The target is a single-stranded DNA-binding protein from Erysipelotrichaceae. The site in question spans a short helix, the loop that follows it and the neighboring strands, and the binder is an 83-residue miniprotein. All structures and binding outcomes described here come from computation, with none measured in a laboratory.

Target sequence: MINYMMLEGRLINDPQPIKLEKNLKLQFQLEFNYFGNKTGVINCSVWNEKAKELTYLEKGMKIVAAGSLVPLEWDNKKTGLKSHGHEFRITDARKID

Starting binder: GIKNVHIKVELDDQVKEVPVILKKPGDIKMVKLQFDDKKVKKIVLLVYNEEDGSVEVIPVAYDKDHNAVDLSKIKLKITVEIN

Folding the sequences together gives this model.
Amino acid sequence: MINYMMLEGRLINDPQPIKLEKNLKLQFQLEFNYFGNKTGVINCSVWNEKAKELTYLEKGMKIVAAGSLVPLEWDNKKTGLKSHGHEFRITDARKID
Amino acid sequence: GIKNVHIKVELDDQVKEVPVILKKPGDIKMVKLQFDDKKVKKIVLLVYNEEDGSVEVIPVAYDKDHNAVDLSKIKLKITVEIN
């Protein structure tokens, strides 16, 4: 079963570090184009050694990133049901120009 | 508790001083510093407020092309003071 995604996008915020026990996580959002003239935003994470390699990233930088789609769940207080979302877990990325 | 951390970063002759406020155990901050140096253009400090009350500072150095620079090959000194 394949779970792989590659996006070219621009950071819309500075990466935020999170320490989770023994792990380092960086979180940021990428703006990407679809249908040529429309944009979307996806939540991104990168972990550990790859996170350290990418701490130089800043809002406005353009990158090409590869990774996998990871499901997210949380409780919805309005419905009493679980809500679902997704996160782009980046395993490789580099700044473009 | 709240910690006031003062970090002094020395790269060769360049000195930069950074205050960091850590609000609770388990916090982490990133501090980005620019340098005018042949090998090192930027240093990112990862500042950990450990659960045991200690403060750990881990530097990551980058050249002009955003490649990691081996810390053993540069004259980098970091001094941490907690007030």
């Amino acid at each position: 079963m394949i779970n792989y995604m590659m996006l070219e996008g621009r950071l819309i915020n500075d990466p935020q570090p999170i320490k989770l026990e023994k792990n380092l996580k960086l979180q940021f959002q990428l703006e990407f184009n679809y249908f040529g003239n429309k944009t979307g935003v996806i939540n991104c994470s990168v972990w550990n050694e790859k996170a350290k390699e990418l701490t130089y990233l800043e809002k406005g930088m353009k990158i090409v990133a590869a990774g996998s789609l990871v499901p997210l769940e949380w409780d919805n207080k309005k419905t009493g049901l679980k809500s679902h979302g997704h996160e782009f877990r980046i395993t490789d990325a580099r700044k473009i120009d | 508790g709240i910690k006031n951390v003062h970090i002094k970063v020395e790269l060769d002759d360049q000195v930069k001083e950074v205050p960091v406020i850590l609000k609770k155990p388990g916090d982490i901050k990133m501090v980005k510093l620019q340098f005018d140096d042949k090998k090192v253009k930027k240093i990112v400090l990862l500042v950990y407020n450990e659960e045991d009350g200690s403060v750990e500072v881990i530097p990551v150095a980058y050249d002009k092309d955003h490649n990691a620079v081996d810390l053993s090959k540069i004259k980098l000194k970091i001094t941490v003071e907690i007030n």

The starting binder meets the target mainly through its strands. Its Ile28, Met30 and Tyr48 cover a target patch around Pro17 and Lys19, while its Lys32, Val44, Tyr62 and His66 gather around the target's Thr55 and Tyr56. Salt bridges join binder Lys42 to target Glu58 and binder Glu50 to target Lys19. Each mutant is built on, and compared with, the best binder so far, called the working design.

The first mutant, S54T, leaves predicted binding essentially unchanged. Neither serine nor threonine keeps contact with the target from this strand position, so the extra methyl group has no partner there.

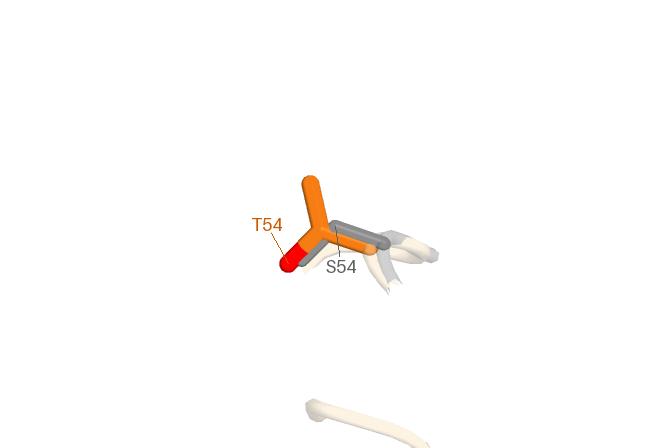
S54T has no target residue near enough to draw; in the close-ups, the old side chain is gray, the new one orange and target residues blue. Only one of the repeated predictions is pictured each time, with dashes for its possible hydrogen bonds; some don't hold up in repeat predictions, and the text doesn't count them.

I2T+V18T also makes no real difference to predicted binding. Both substitutions replace a hydrophobic side chain with a more polar one, in a loop and a strand respectively, and neither position holds a lasting target contact.

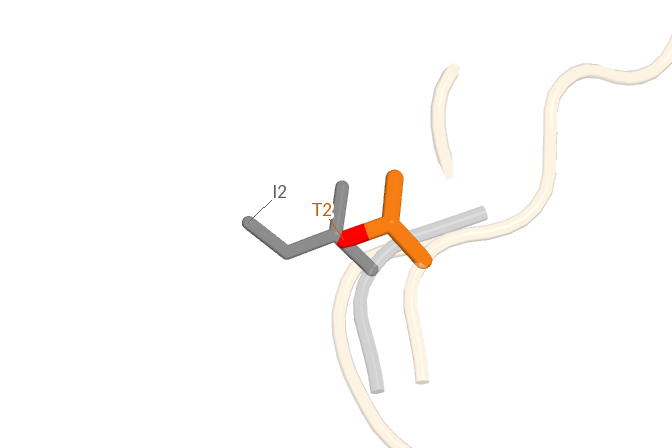
I2T, with no target residue close enough to show.

The H66R mutant is a poorer predicted binder. His66, in a binder loop, rests against the target's Tyr56 and Lys95. Arginine keeps those contacts and adds a salt bridge to target Asp97, so the contacts alone do not explain the loss. Possibly a compact ring suits this spot better than a long, flexible chain.

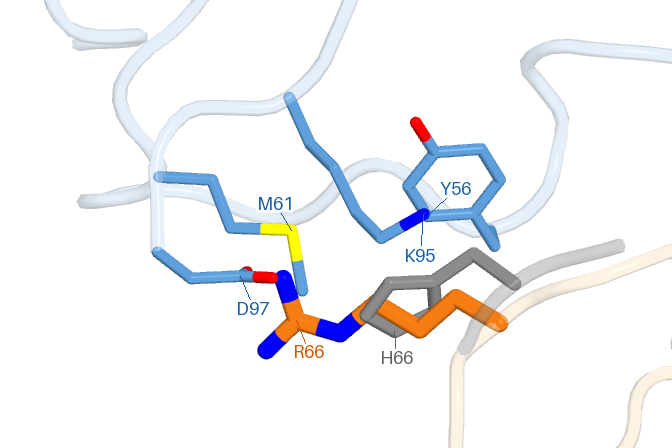
H66R beside target Tyr56, Met61, Lys95 and Asp97.

With M30F, predicted binding is much weaker. The binder's Met30 reaches from its strand to target Pro15, Pro17, Leu26 and Thr55, whereas the mutant cannot be placed reliably. Both side chains are hydrophobic, but methionine can probably bend into a space that a rigid ring cannot fit.

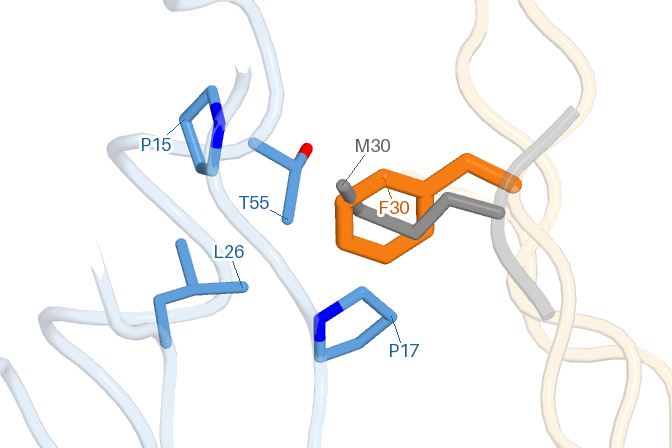
M30F among target Pro15, Pro17, Leu26 and Thr55.

Y62S+H66I gives a far poorer predicted binder. Binder Tyr62 lies against target Glu53 and Tyr56 and hydrogen-bonds to the backbone of Lys52 and to both the backbone and side chain of Thr55. With this ring and that of His66 gone, no dependable binding mode emerges. Lost packing around target Tyr56 is a plausible cause, though the substitutions cannot be judged separately.

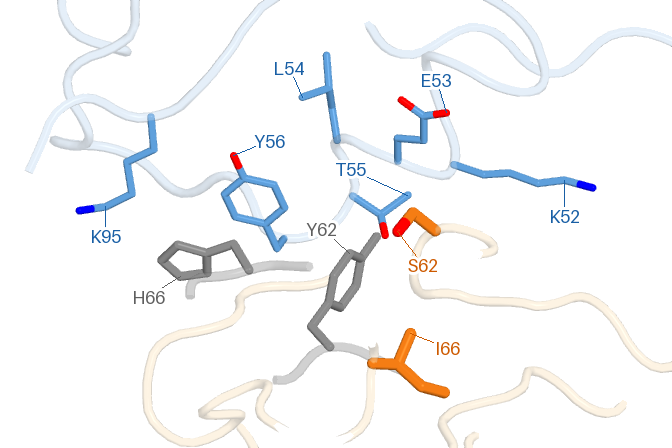
Y62S+H66I laid onto the earlier pose, near target Lys52, Glu53, Thr55, Tyr56 and Lys95.

Predicted binding is much weaker for L46Y. The binder's Leu46, on a strand, only grazes target Leu24, Lys52 and Thr55, and tyrosine leaves the docking uncertain. Light contact need not mean there is room for a large ring with a polar tip.

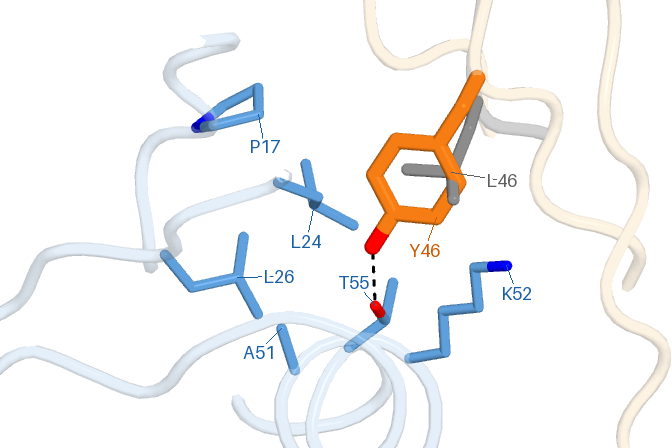
L46Y facing target Pro17, Leu24, Leu26, Lys52 and Thr55.

I28T+Y48Q is a poorer predicted binder. Binder Ile28 covers target Pro17, Ile18 and Lys19, and binder Tyr48 leans on the same lysine. The mutant has no well-defined placement, perhaps because its smaller, polar side chains offer less surface to the proline ring and the lysine's hydrocarbon stem.

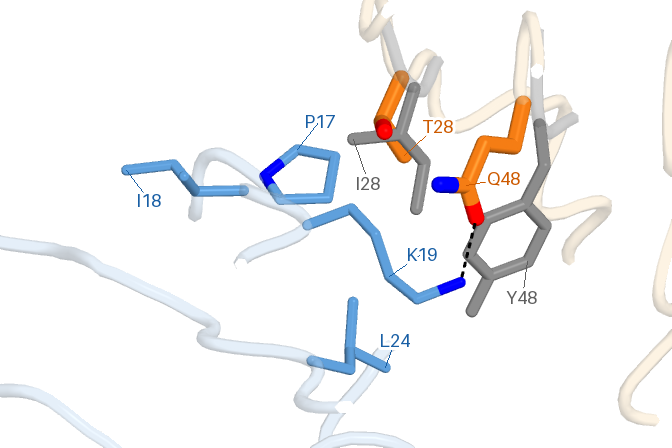
I28T+Y48Q near target Pro17, Ile18, Lys19 and Leu24.

For V44W+L46A, predicted binding is far weaker. Val44 sits against target Thr55, with Leu46 next to it on the same face of the binder strand. Enlarging one and shrinking the other yields no trustworthy complex, suggesting that bulk cannot simply be traded between them.

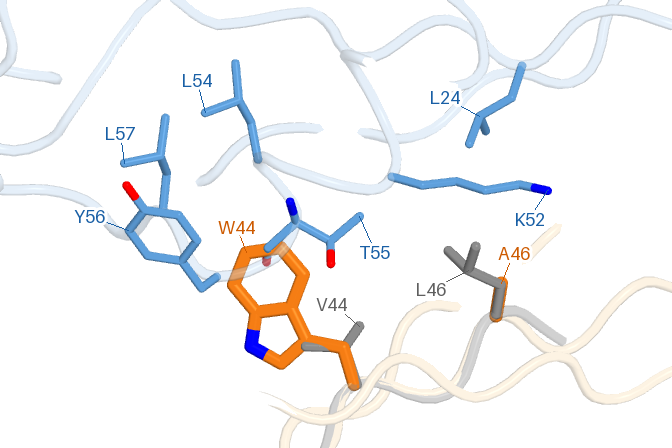
V44W+L46A laid onto the earlier pose, near target Leu24, Lys52, Thr55 and Tyr56.

H66G makes a much poorer predicted binder. Glycine removes the ring that meets target Tyr56 and Lys95, and the binder's position becomes doubtful. Lost packing and a looser loop could both contribute.

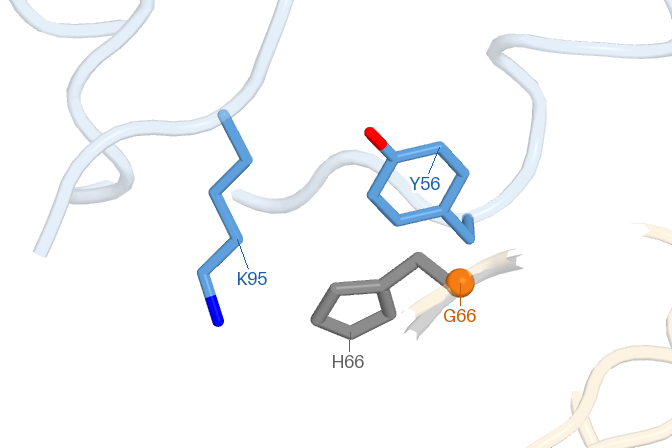
H66G next to target Tyr56 and Lys95.

Predicted binding is weaker with K42A. Alanine cannot keep this strand position's salt bridge to target Glu58, and the binder shifts. Its Ile43, Leu45 and Val47 now touch target Thr55, Pro17 and Lys19, respectively. However, binder Met30 loses target Pro15 and Leu26, and binder Lys32 loses its hydrogen bond to the target's Thr55 backbone. The charge pair seems to help hold the sheet in place.

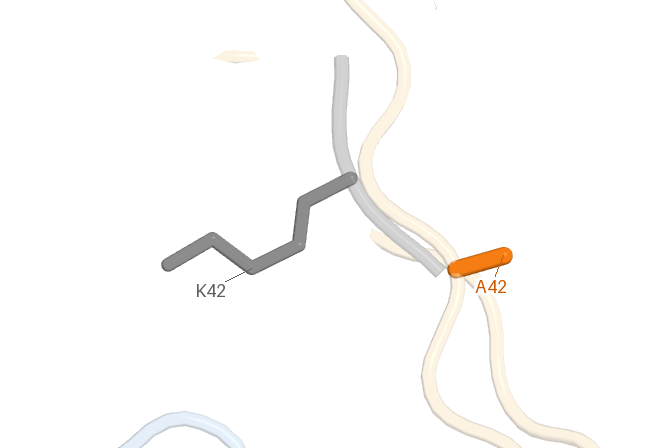
K42A with the old binder laid onto the new pose and no target residue near enough to draw.

M30W+V44N is a far poorer predicted binder. It puts a bulky double ring where Met30 fits between the target's prolines and Leu26, and a polar amide where Val44 meets target Thr55. No convincing arrangement results. Crowding at position 30 would agree with M30F, but asparagine may contribute too.

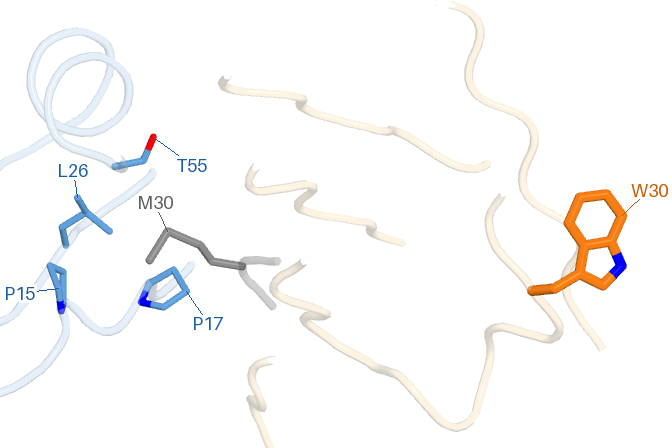
M30W laid onto the earlier pose, among target Pro15, Pro17, Leu26 and Thr55.

With Y62F, predicted binding is much stronger. Phenylalanine keeps this strand position's packing against target Glu53 and Tyr56, while giving up the hydrogen bonds to Lys52 and Thr55. One interpretation is that those bonds do not repay the cost of stripping water from the hydroxyl, and that the plain ring settles more comfortably. This mutant becomes the working design.

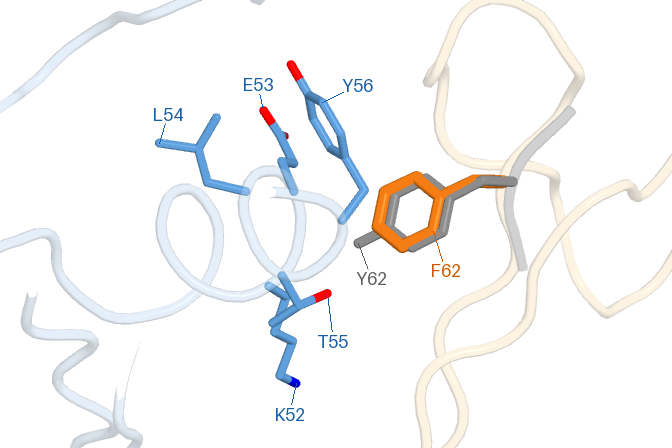
Y62F beside target Lys52, Glu53, Leu54, Thr55 and Tyr56.

I28L+V44F is a much poorer predicted binder than the new working design. Leucine changes the branching of the side chain over target Pro17, Ile18 and Lys19, and phenylalanine adds bulk against target Thr55. The docking becomes unreliable although both positions stay hydrophobic, which suggests that shape matters at one or both.

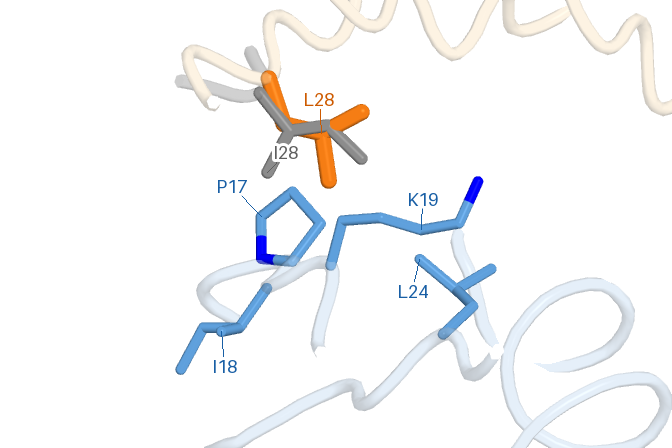
I28L near target Pro17, Ile18, Lys19 and Leu24.

Q34P leaves predicted binding about where it was. Proline often disrupts strands, but it appears tolerated here, where neither it nor glutamine stays in touch with the target.

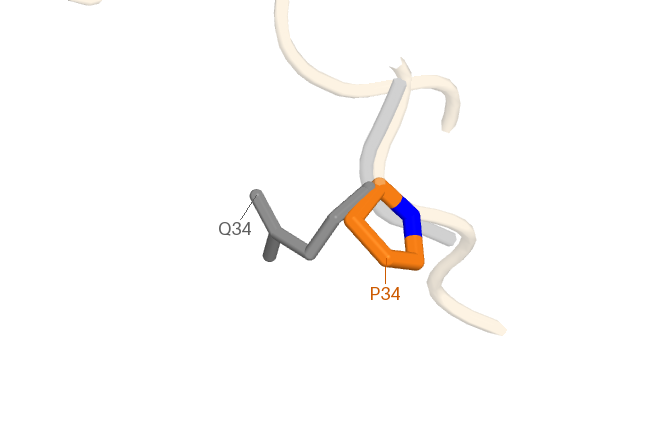
Q34P, with no target residue in drawing range.

The V18T+A68T mutant is a better predicted binder. Position 18 remains out of contact, while Thr68, in a binder loop, reaches target Glu53 as alanine did not. Binder Phe62 also gains contact with target Thr55, and target Arg94 forms a backbone hydrogen bond with binder Asp65 and another hydrogen bond with binder Asn67. A68T is the likelier contributor, since V18T was part of an earlier neutral pair, but it is not tested alone. Both substitutions join Y62F in the working design.

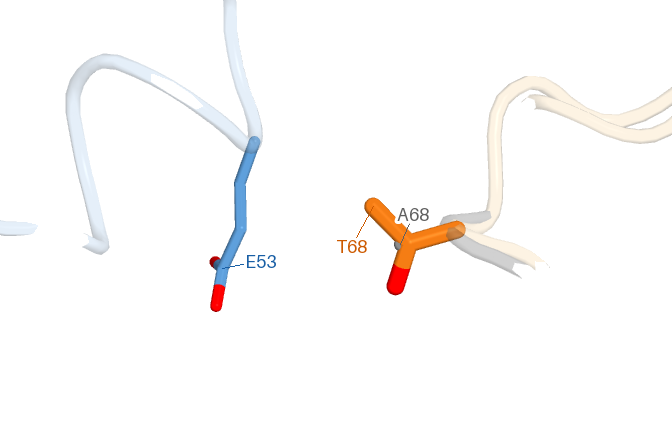
A68T next to target Glu53.

Predicted binding is far weaker for K32R+D65A. Binder Lys32 hydrogen-bonds to the target backbone at Thr55 and Leu57, and binder Asp65 links to target Arg94. The mutant finds no secure placement. Arginine's broad tip may not fit where lysine's amine does, or alanine may reshape the loop.

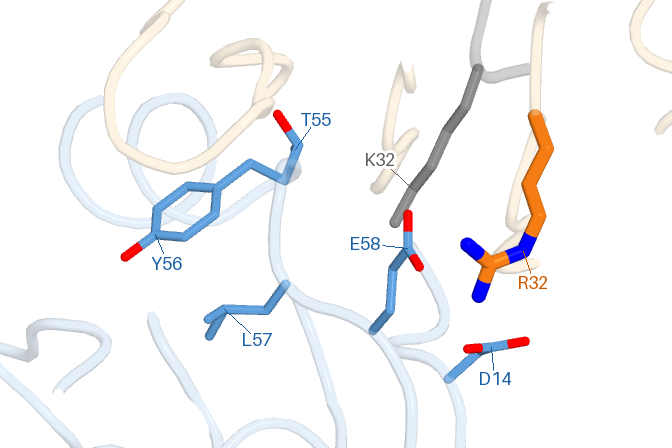
K32R laid onto the earlier pose, near target Asp14, Thr55, Tyr56, Leu57 and Glu58.

E50L+F62M is a much poorer predicted binder. Leucine loses Glu50's salt bridge to target Lys19, and methionine keeps Phe62's contacts with target Thr55 and Tyr56 but not Glu53. Elsewhere, binder Met30, Asp65 and His66 lose their links to target Pro15, Arg94 and Lys95, respectively. Either the missing charge or the missing ring could loosen the interface this broadly.

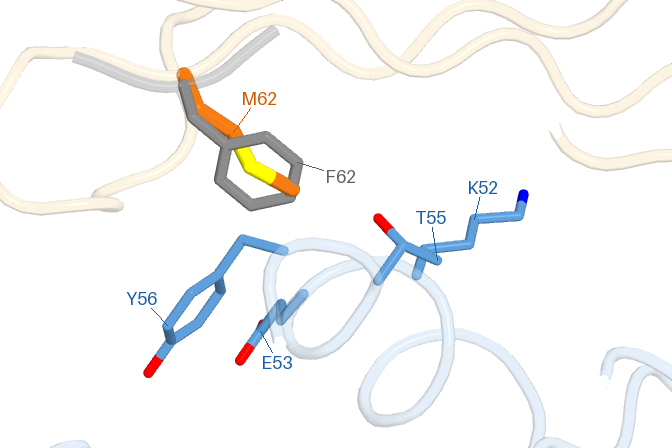
F62M beside target Lys52, Glu53, Thr55 and Tyr56.

With F62Y+D65N, predicted binding is much weaker. Tyrosine hydrogen-bonds to the target backbone at Lys52, Glu53 and Thr55 and to the Thr55 side chain, but binder residues 65 and 67 both lose their bonds to target Arg94. The result agrees with the earlier preference for phenylalanine, although removing the aspartate's charge may also matter.

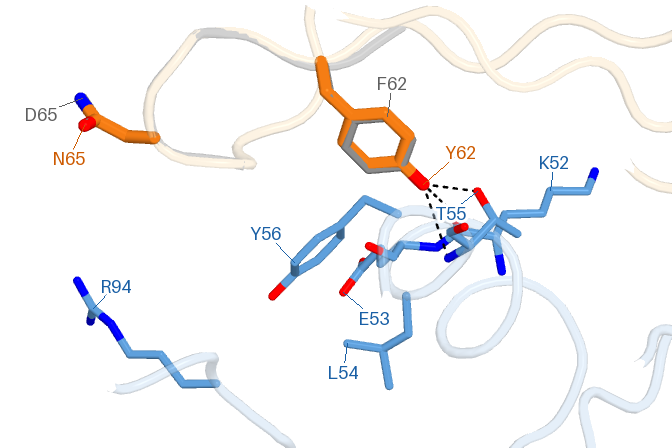
F62Y+D65N near target Lys52, Glu53, Thr55, Tyr56 and Arg94.

The best design overall carries V18T+Y62F+A68T. It is a far better predicted binder than the starting design, and its interface is modelled with confidence.

Final binder: GIKNVHIKVELDDQVKETPVILKKPGDIKMVKLQFDDKKVKKIVLLVYNEEDGSVEVIPVAFDKDHNTVDLSKIKLKITVEIN

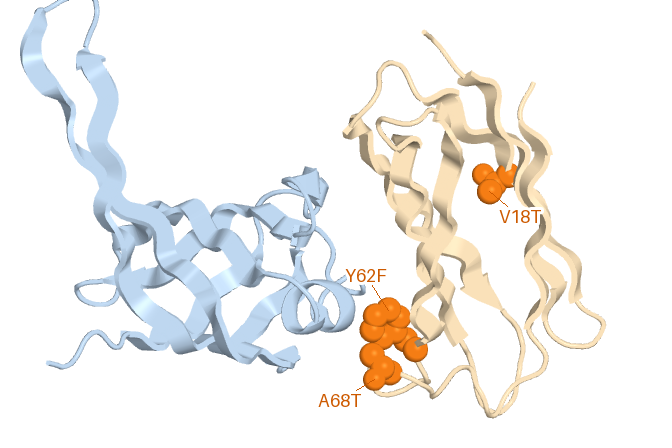
The final complex, with the target pale blue, the binder pale orange and side chains that differ from the start shown as orange spheres.

Against this target, the predictions favor closely fitted nonpolar side chains flanked by specific polar links. The clearest preference is for phenylalanine at binder position 62, against target Glu53, Thr55 and Tyr56. Flexible Met30 suits the patch formed by target Pro15, Pro17 and Leu26, and Leu46 fares better than a tyrosine. In the binder loop, His66 suits target Tyr56 and Lys95, while Thr68 probably helps by reaching Glu53. Binder Lys42 is worth keeping opposite target Glu58.

Evidence from paired substitutions is less direct, but supports retaining binder Ile28, Tyr48 and Glu50 around target Lys19, Val44 against Thr55, Lys32 at the backbone of Thr55 and Leu57, and Asp65 near Arg94. The predictions discourage large rings at binder positions 30, 44 and 46, a hydroxyl on the ring at 62, and glycine or arginine at 66. They also caution against choosing a substitution merely because it adds a hydrogen bond or salt bridge, since several variants with extra polar contacts are poorer predicted binders.